Target, prephenate dehydrogenase: MQAIIEKLNENLKVVYRQALDADKKLDELQQQGHGKFASLFTKDAGFGFEAKRFKPYVLDVAADVDALSKSEQLDEEQLKKTVFKLQQLLQLLATFK

Starting nanobody: QVQLVESGGGSVQPGESLRLSCQASGRFSDLYLIAWYRQAPGKQRELVARILPGGDTLYGDSAWGRFTISRDNTRNTVYLQMTSLNVEDTAVYYCNGRETNPDNITPIGDYWGRGTQVTVSS

Co-folded model of the target and the binder:
């Protein structure tokens, strides 16, 4: 449990920095009048909401990891969902630049 | 340092409502992941509701459809509105705040209130 949580938090640290940088670029594009943006993920990507920036999605994953760390028993289904969401973020951020 | 103080607990009959409050003293920023947990005697602590810094909410299975979490930044307060209470909701309810590093979102603080008792009995 603890080693898994530490690994997830290490990945979150990297993803968060990348998300902040990507969001700054999206803000700049919006300020230049490059139109509206679609939501970054559809609801079938495992997130319970839609947003046009990365930060809300990273915070949602961070909240998942925090909830996992506070469970006395490992919730394997929730862990799989959390990892899937994190992988979705990593994949999109890798193509965004 | 952040201190979290719960209030609003009490004894009610089934079907009634209660509103719990969690007031934070000290710094209460957008980077706090704020949640309500509960623990009944002899049971594991469970997530009831969580509010993200951006305002999105998450509910545990036992709370979905009956409870509402909300945040008032001007009062540094998070609320849990509980409706349609039943005996199984009897527990000590805890406010939790997870502080994260603003630069990299790593956890740097985990703060709990002392809890407030909710008792539902006929």
């Amino acid at each position: 449990m603890q080693a898994i949580i530490e690994k997830l938090n290490e990945n979150l640290k990297v993803v968060y920095r990348q998300a902040l940088d990507a969001d700054k670029k999206l803000d700049e594009l919006q300020q230049q009048g490059h139109g509206k943006f679609a939501s970054l993920f559809t609801k079938d990507a495992g997130f319970g909401f839609e947003a046009k920036r990365f930060k809300p999605y990273v915070l949602d994953v961070a909240a998942d990891v925090d909830a996992l760390s506070k469970s006395e028993q490992l919730d394997e289904e929730q862990l799989k969902k959390t990892v899937f969401k994190l992988q979705q973020l990593l994949q999109l951020l890798a193509t965004f630049k | 340092q952040v201190q979290l103080v719960e209030s609003g607990g009490g004894s009610v009959q089934p079907g009634e409502s209660l509103r719990l409050s969690c007031q934070a003293s000290g710094r209460f920023s957008d980077l706090y992941l704020i949640a309500w947990y509960r623990q009944a005697p002899g049971k594991q602590r469970e997530l009831v509701a969580r509010i993200l810094p951006g305002g999105d909410t998450l509910y545990g299975d036992s709370a979905w459809g009956r409870f509402t979490i909300s945040r008032d930044n001007t009062r540094n307060t998070v609320y849990l509105q509980m409706t349609s209470l039943n005996v199984e909701d009897t527990a000590v309810y805890y406010c939790n705040g997870r502080e994260t590093n603003p630069d990299n979102i790593t956890p740097i603080g985990d703060y709990w209130g002392r809890g407030t008792q909710v008792t539902v009995s006929s």

The site was a mostly helical surface of the target, combining a nonpolar patch (Leu12, Tyr16, Val58, Leu59, Ala62, Ala63), acidic Asp60, Asp64 and Asp66, basic Lys13 and Lys70, and loop residues Phe49 and Glu72. All structures here were modeled, so every effect on binding is a prediction, not a measurement. Numbering is sequential along each chain, and all changes were to the nanobody.

The first step was Thr100→Ile + Asn104→Asp in CDR3. Thr100 had no steady contact, and Asn104 rested on target Lys13. The pair was predicted to be strongly beneficial and was kept. Ile100 grazed target Leu59, Asp104 grazed Lys13 and Tyr16, and the nanobody's Arg50 gained a salt bridge to Asp64. Extra hydrophobic surface and an acid near a lysine may both have helped, though such light contacts hardly explain the size of the gain.

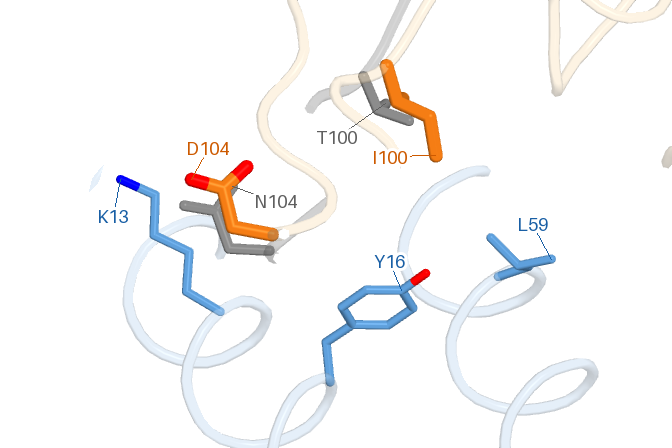
Asn104→Asp + Thr100→Ile near target Lys13, Tyr16 and Leu59, with old side chains gray, new ones orange and target residues blue. Each close-up shows one of several predicted models, with close polar atoms joined by dashes; only those that persist from model to model count as bonds in the text.

Arg50→Asn + Pro107→Gly came next. Arg50, in CDR2, bridged target Asp60 and Asp64 and contacted Ala63, while Pro107, in CDR3, brushed Asn9. Predicted binding was much weaker, and no reliable pose emerged. Asparagine cannot form those salt bridges and glycine loosens a loop, so either could have been responsible.

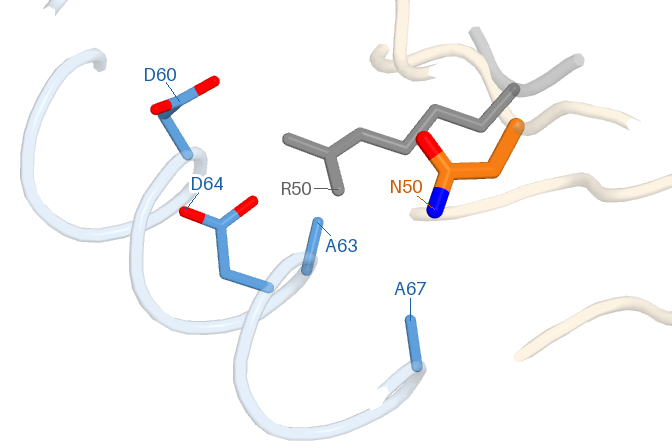
Arg50→Asn with target Asp60, Ala63, Asp64 and Ala67.

In Leu33→Tyr + Pro102→Leu, the CDR1 leucine had lain against target Ala63 and Asp66, and the CDR3 proline's backbone had hydrogen-bonded to Tyr16. This was predicted to be strongly deleterious. Yet those contacts survived, and Tyr33 added hydrogen bonds to Asp66 and Lys70. The contacts did not explain the loss.

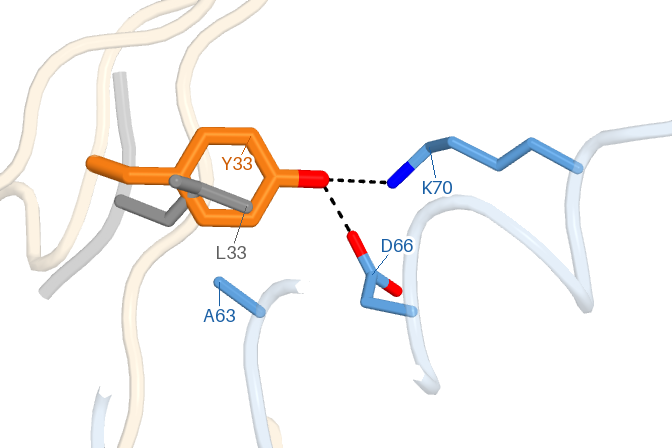
Leu33→Tyr beside target Ala63, Asp66 and Lys70.

Asp104→Val + Ile105→Tyr altered neighbors in CDR3. Asp104 had skimmed target Lys13 and Tyr16, while Ile105 nestled among Leu12, Tyr16, Val58, Leu59 and Ala62. The variant was predicted to bind far more weakly and could not be placed with confidence. Tyrosine may have been too bulky for that hollow, though the acid was lost too.

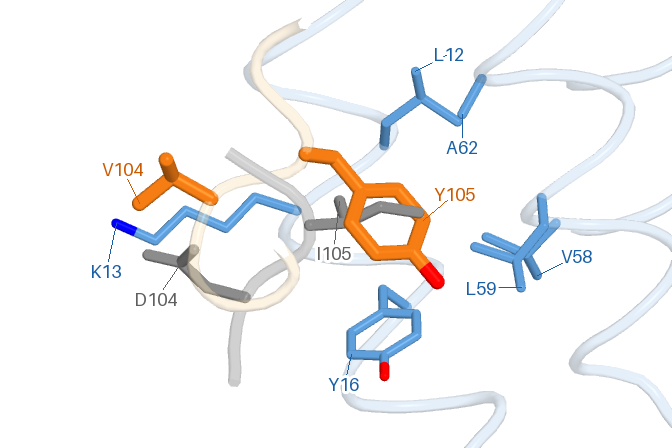
Ile105→Tyr + Asp104→Val with target Leu12, Lys13, Tyr16, Val58, Leu59 and Ala62.

Leu33→Ile + Leu58→Ala revisited the CDR1 contact with target Ala63 and Asp66, and trimmed a CDR2 residue that just reached Asp64. Tighter binding was predicted, making this the best design so far. Ile33 kept both contacts, Ala58 had no steady partner, and the nanobody's Arg50 lost its bridge to Asp64. Isoleucine may have fitted better, but the contacts gave no clear reason.

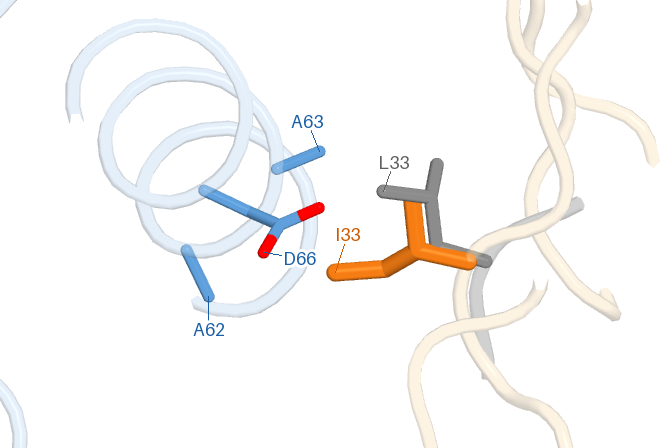
Leu33→Ile against target Ala62, Ala63 and Asp66.

Thr106→Ile + Asp110→Ser followed in CDR3, where Thr106 grazed target Lys13 and Asp110 formed a salt bridge with Lys70. The predicted effect was strongly deleterious. Ile106 made no lasting contact, Ser110 only brushed Asp66 and Lys70, and the pose shifted, taking framework Tyr37 and Arg45 off Lys70. The salt bridge may have anchored that end of the interface.

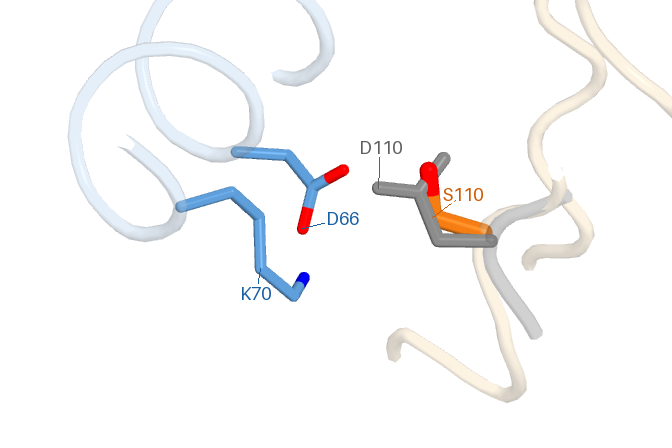
Asp110→Ser near target Asp66 and Lys70, with the old binder laid onto the new pose.

With Leu52→Lys + Asn96→Ser, the residues replaced were a CDR2 leucine lying on target Leu59 and a CDR3 asparagine hydrogen-bonded to Lys70. This design was predicted to bind much more weakly. Ser96 kept the hydrogen bond, while Lys52 left Leu59 for Ala63 and a salt bridge with Asp60. The new charge pair may have been a poor trade for hydrophobic contact.

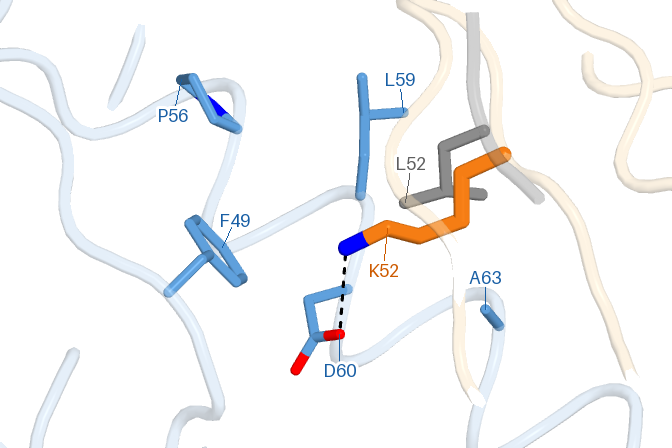
Leu52→Lys among target Phe49, Pro56, Leu59, Asp60 and Ala63.

Asn96→Gln + Asp103→Glu lengthened two CDR3 side chains, the first bonded to target Lys70 and the second just touching Tyr16. Together they were predicted to be highly deleterious. Glu103 grazed Tyr16 and Arg17, but Gln96 lost Lys70, as did framework Tyr37 and Arg45. One extra methylene may have upset the arrangement around that lysine.

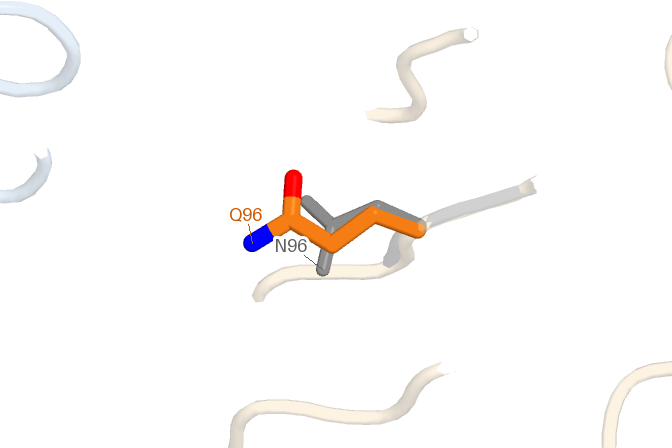
Asn96→Gln, with the old binder laid onto the new pose and no target residue close enough to draw.

In CDR2, Leu52→Tyr + Asp56→Gly replaced the residues resting on target Leu59 and Phe49, respectively. The prediction was for far weaker binding, with no dependable pose. Crowding by the ring or loss of the Phe49 contact could have caused it.

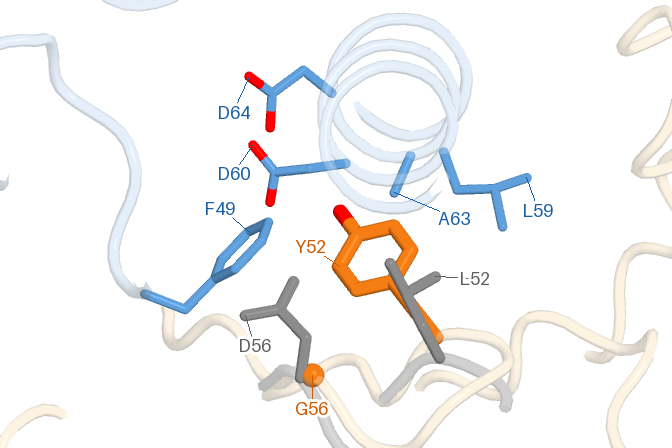
Leu52→Tyr + Asp56→Gly laid onto the earlier design's pose, with target Phe49, Leu59, Asp60, Ala63 and Asp64.

Asp56→Glu + Thr57→Ala changed that same Phe49 partner and a neighbor with no steady target contact. The step was predicted to be beneficial and became the best design so far. Glu56 still lay on Phe49, and Ala57 stayed out of contact. A longer side chain might cover the ring better, but neither change was tested alone.

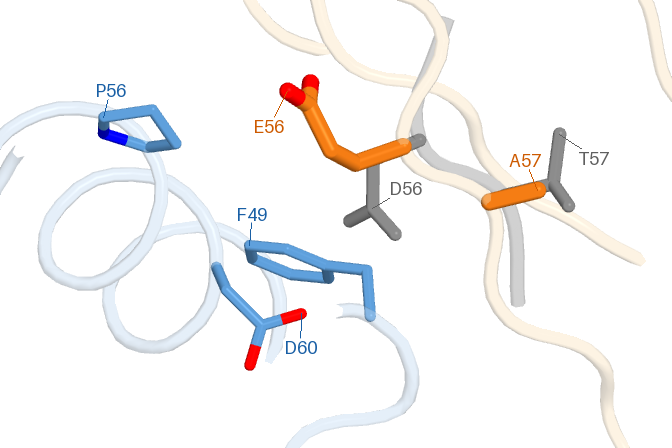
Asp56→Glu + Thr57→Ala near target Phe49, Pro56 and Asp60.

Pro107→Arg + Asp110→Ser involved the light contact with target Asn9 and the salt bridge to Lys70. Weaker binding was predicted. Arg107 found no steady partner, Ser110 again only skimmed Asp66 and Lys70, and the pose moved, separating the nanobody's Tyr37 from Lys70. Both Ser110 designs thus shifted, consistent with an anchoring role for the aspartate.

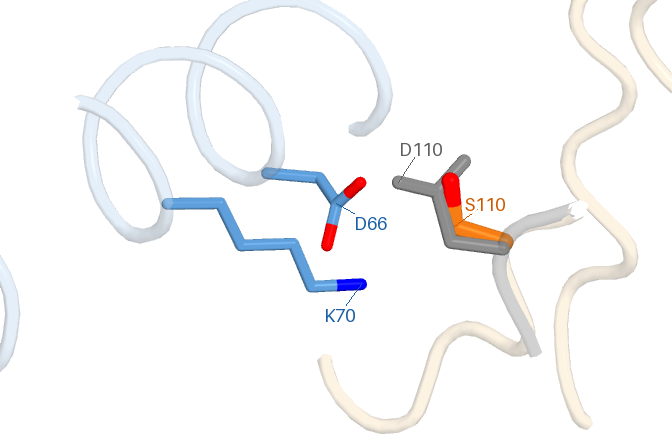
Asp110→Ser near target Asp66 and Lys70, with the old binder superimposed on the new pose.

Next, Pro102→Glu + Ile105→Pro changed the residue whose backbone bonded to target Tyr16 and the one filling the nonpolar hollow. The combination was predicted to be deleterious. Glu102 lost that bond, and Pro105 touched Leu12, Lys13 and Tyr16 but no longer Val58, Leu59 or Ala62. Proline probably could not reach across the hollow.

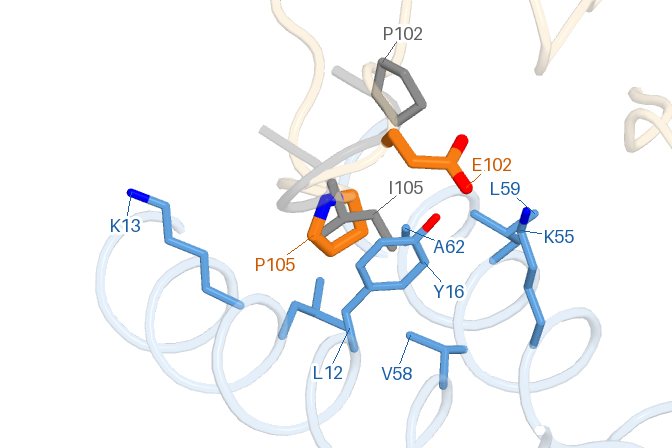
Ile105→Pro + Pro102→Glu with target Leu12, Lys13, Tyr16, Lys55, Val58, Leu59 and Ala62.

Before Tyr32→Phe + Arg98→Leu, the CDR1 tyrosine leaned on target Leu59, and the CDR3 arginine bridged Asp66 while sitting near the like-charged Lys70. The variant was predicted to bind more weakly. Phe32 lost steady contact, and Leu98 lay on Ala63 and Asp66 with no salt bridge. Any relief from repulsion apparently failed to offset these losses.

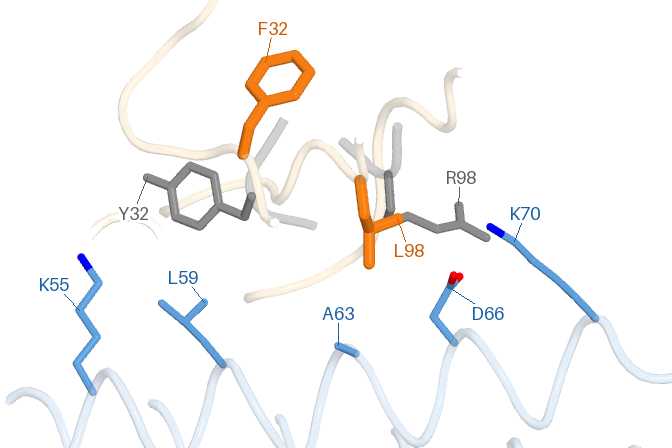
Arg98→Leu + Tyr32→Phe with target Lys55, Leu59, Ala63, Asp66 and Lys70.

Glu56→Asn + Asp110→Asn neutralized the acids facing target Phe49 and Lys70. This was predicted to be deleterious. Asn56 stayed on Phe49, and Asn110 held Lys70 by a hydrogen bond instead of a salt bridge. That suggested the charge at 110 mattered, although shortening residue 56 may have contributed.

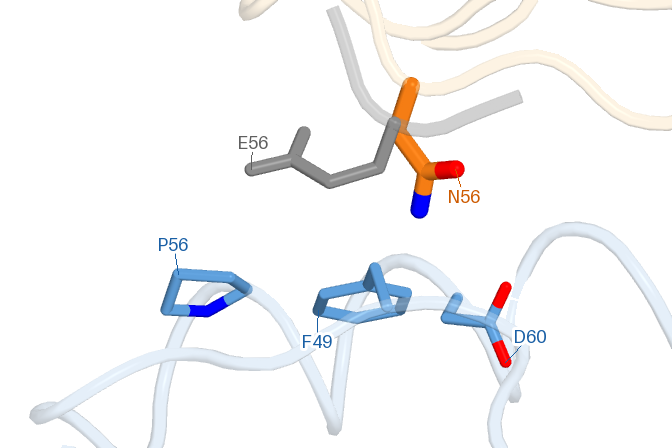
Glu56→Asn beside target Phe49, Pro56 and Asp60.

Arg98→Tyr + Ile105→Val returned to the bridge with target Asp66 and to the hollow. Predicted binding weakened. Tyr98 touched Asp66 without pairing charges, and Val105 reached only Leu12 and Tyr16. Both the missing charge and the missing methyl group were plausible costs.

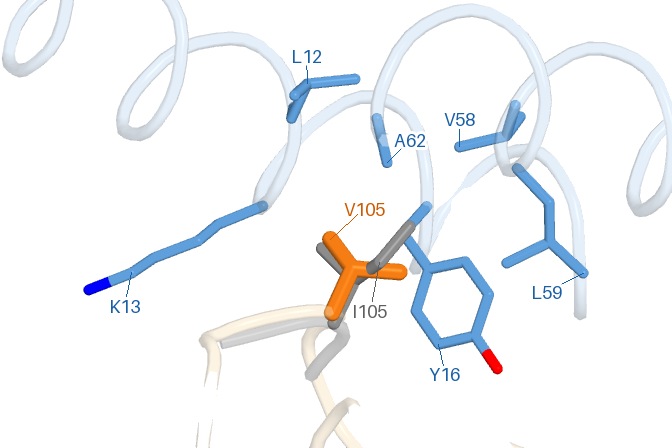
Ile105→Val with target Leu12, Lys13, Tyr16, Val58, Leu59 and Ala62.

For Leu52→Ile + Pro107→Arg, the leucine had been resting on target Leu59 and Asp60, and the proline grazing Asn9. A strongly deleterious effect was predicted. Ile52 kept both contacts and added Pro56, while Arg107 again had no partner. The pose shifted, pulling the nanobody's Tyr32, Ile33 and Tyr37 off Leu59, Ala63 and Lys70. Both Arg107 designs moved this way, so the proline may have been holding CDR3 in shape.

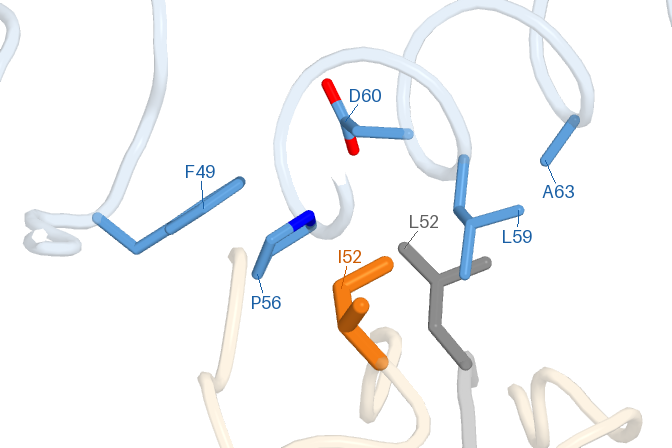
Leu52→Ile among target Phe49, Pro56, Leu59, Asp60 and Ala63.

Leu52→Asp + Ile105→Leu changed the residue on target Leu59 and Asp60 along with the one in the hollow. The result was predicted to bind more weakly. Asp52 only brushed Pro56, Leu59 and Asp60, and Leu105 retained just Tyr16. An acid beside Asp60 was probably unwelcome, and leucine's different branching seemed to suit the hollow poorly.

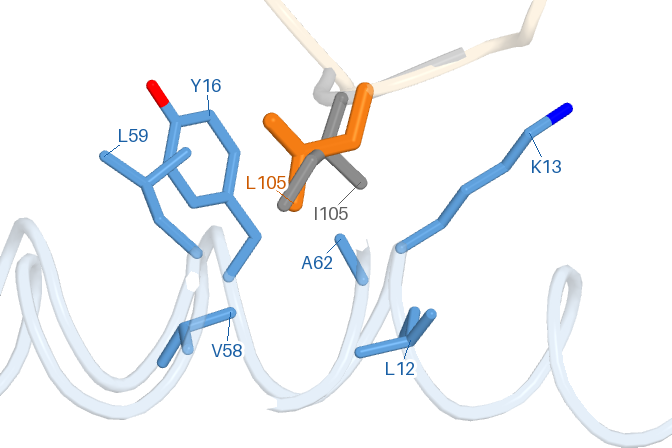
Ile105→Leu with target Leu12, Lys13, Tyr16, Val58, Leu59 and Ala62.

The best design overall carried Leu33→Ile + Asp56→Glu + Thr57→Ala + Leu58→Ala + Thr100→Ile + Asn104→Asp. It had a confidently modeled interface and was predicted to bind far more tightly than the start.

Final nanobody: QVQLVESGGGSVQPGESLRLSCQASGRFSDLYIIAWYRQAPGKQRELVARILPGGEAAYGDSAWGRFTISRDNTRNTVYLQMTSLNVEDTAVYYCNGREINPDDITPIGDYWGRGTQVTVSS

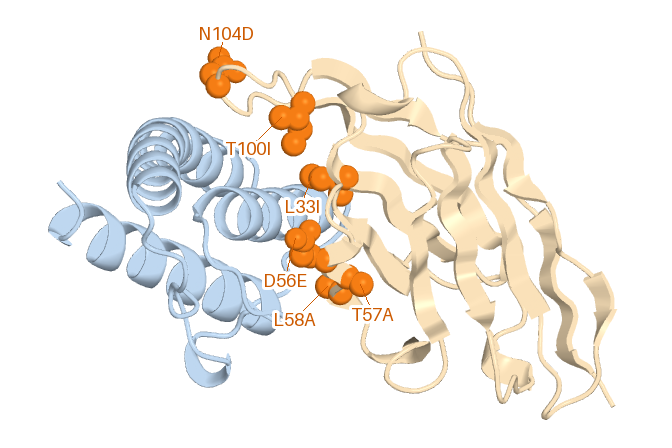
The final complex, with the target pale blue, the binder pale orange and side chains differing from the start as orange spheres.

Changes always came in pairs, so preferences at single positions are inferences. The predictions favored isoleucine at nanobody position 105, filling the hollow formed by target Leu12, Tyr16, Val58, Leu59 and Ala62. They also favored Leu52 and Tyr32 on target Leu59, aliphatic Ile33 on Ala63, and Glu56 on Phe49. Around that core they favored complementary charges: the nanobody's Arg50 against Asp60, Arg98 against Asp66, and Asp110 against Lys70, with Asn96, Tyr37 and Trp112 also holding that lysine.

The predictions argued against neutralizing those three charged nanobody residues, resizing or reshaping 105, putting a charge at 52 or tyrosine at 33 or 52, lengthening 96, and replacing the prolines at 102 and 107. The favored designs left the anchors intact and made modest changes around them.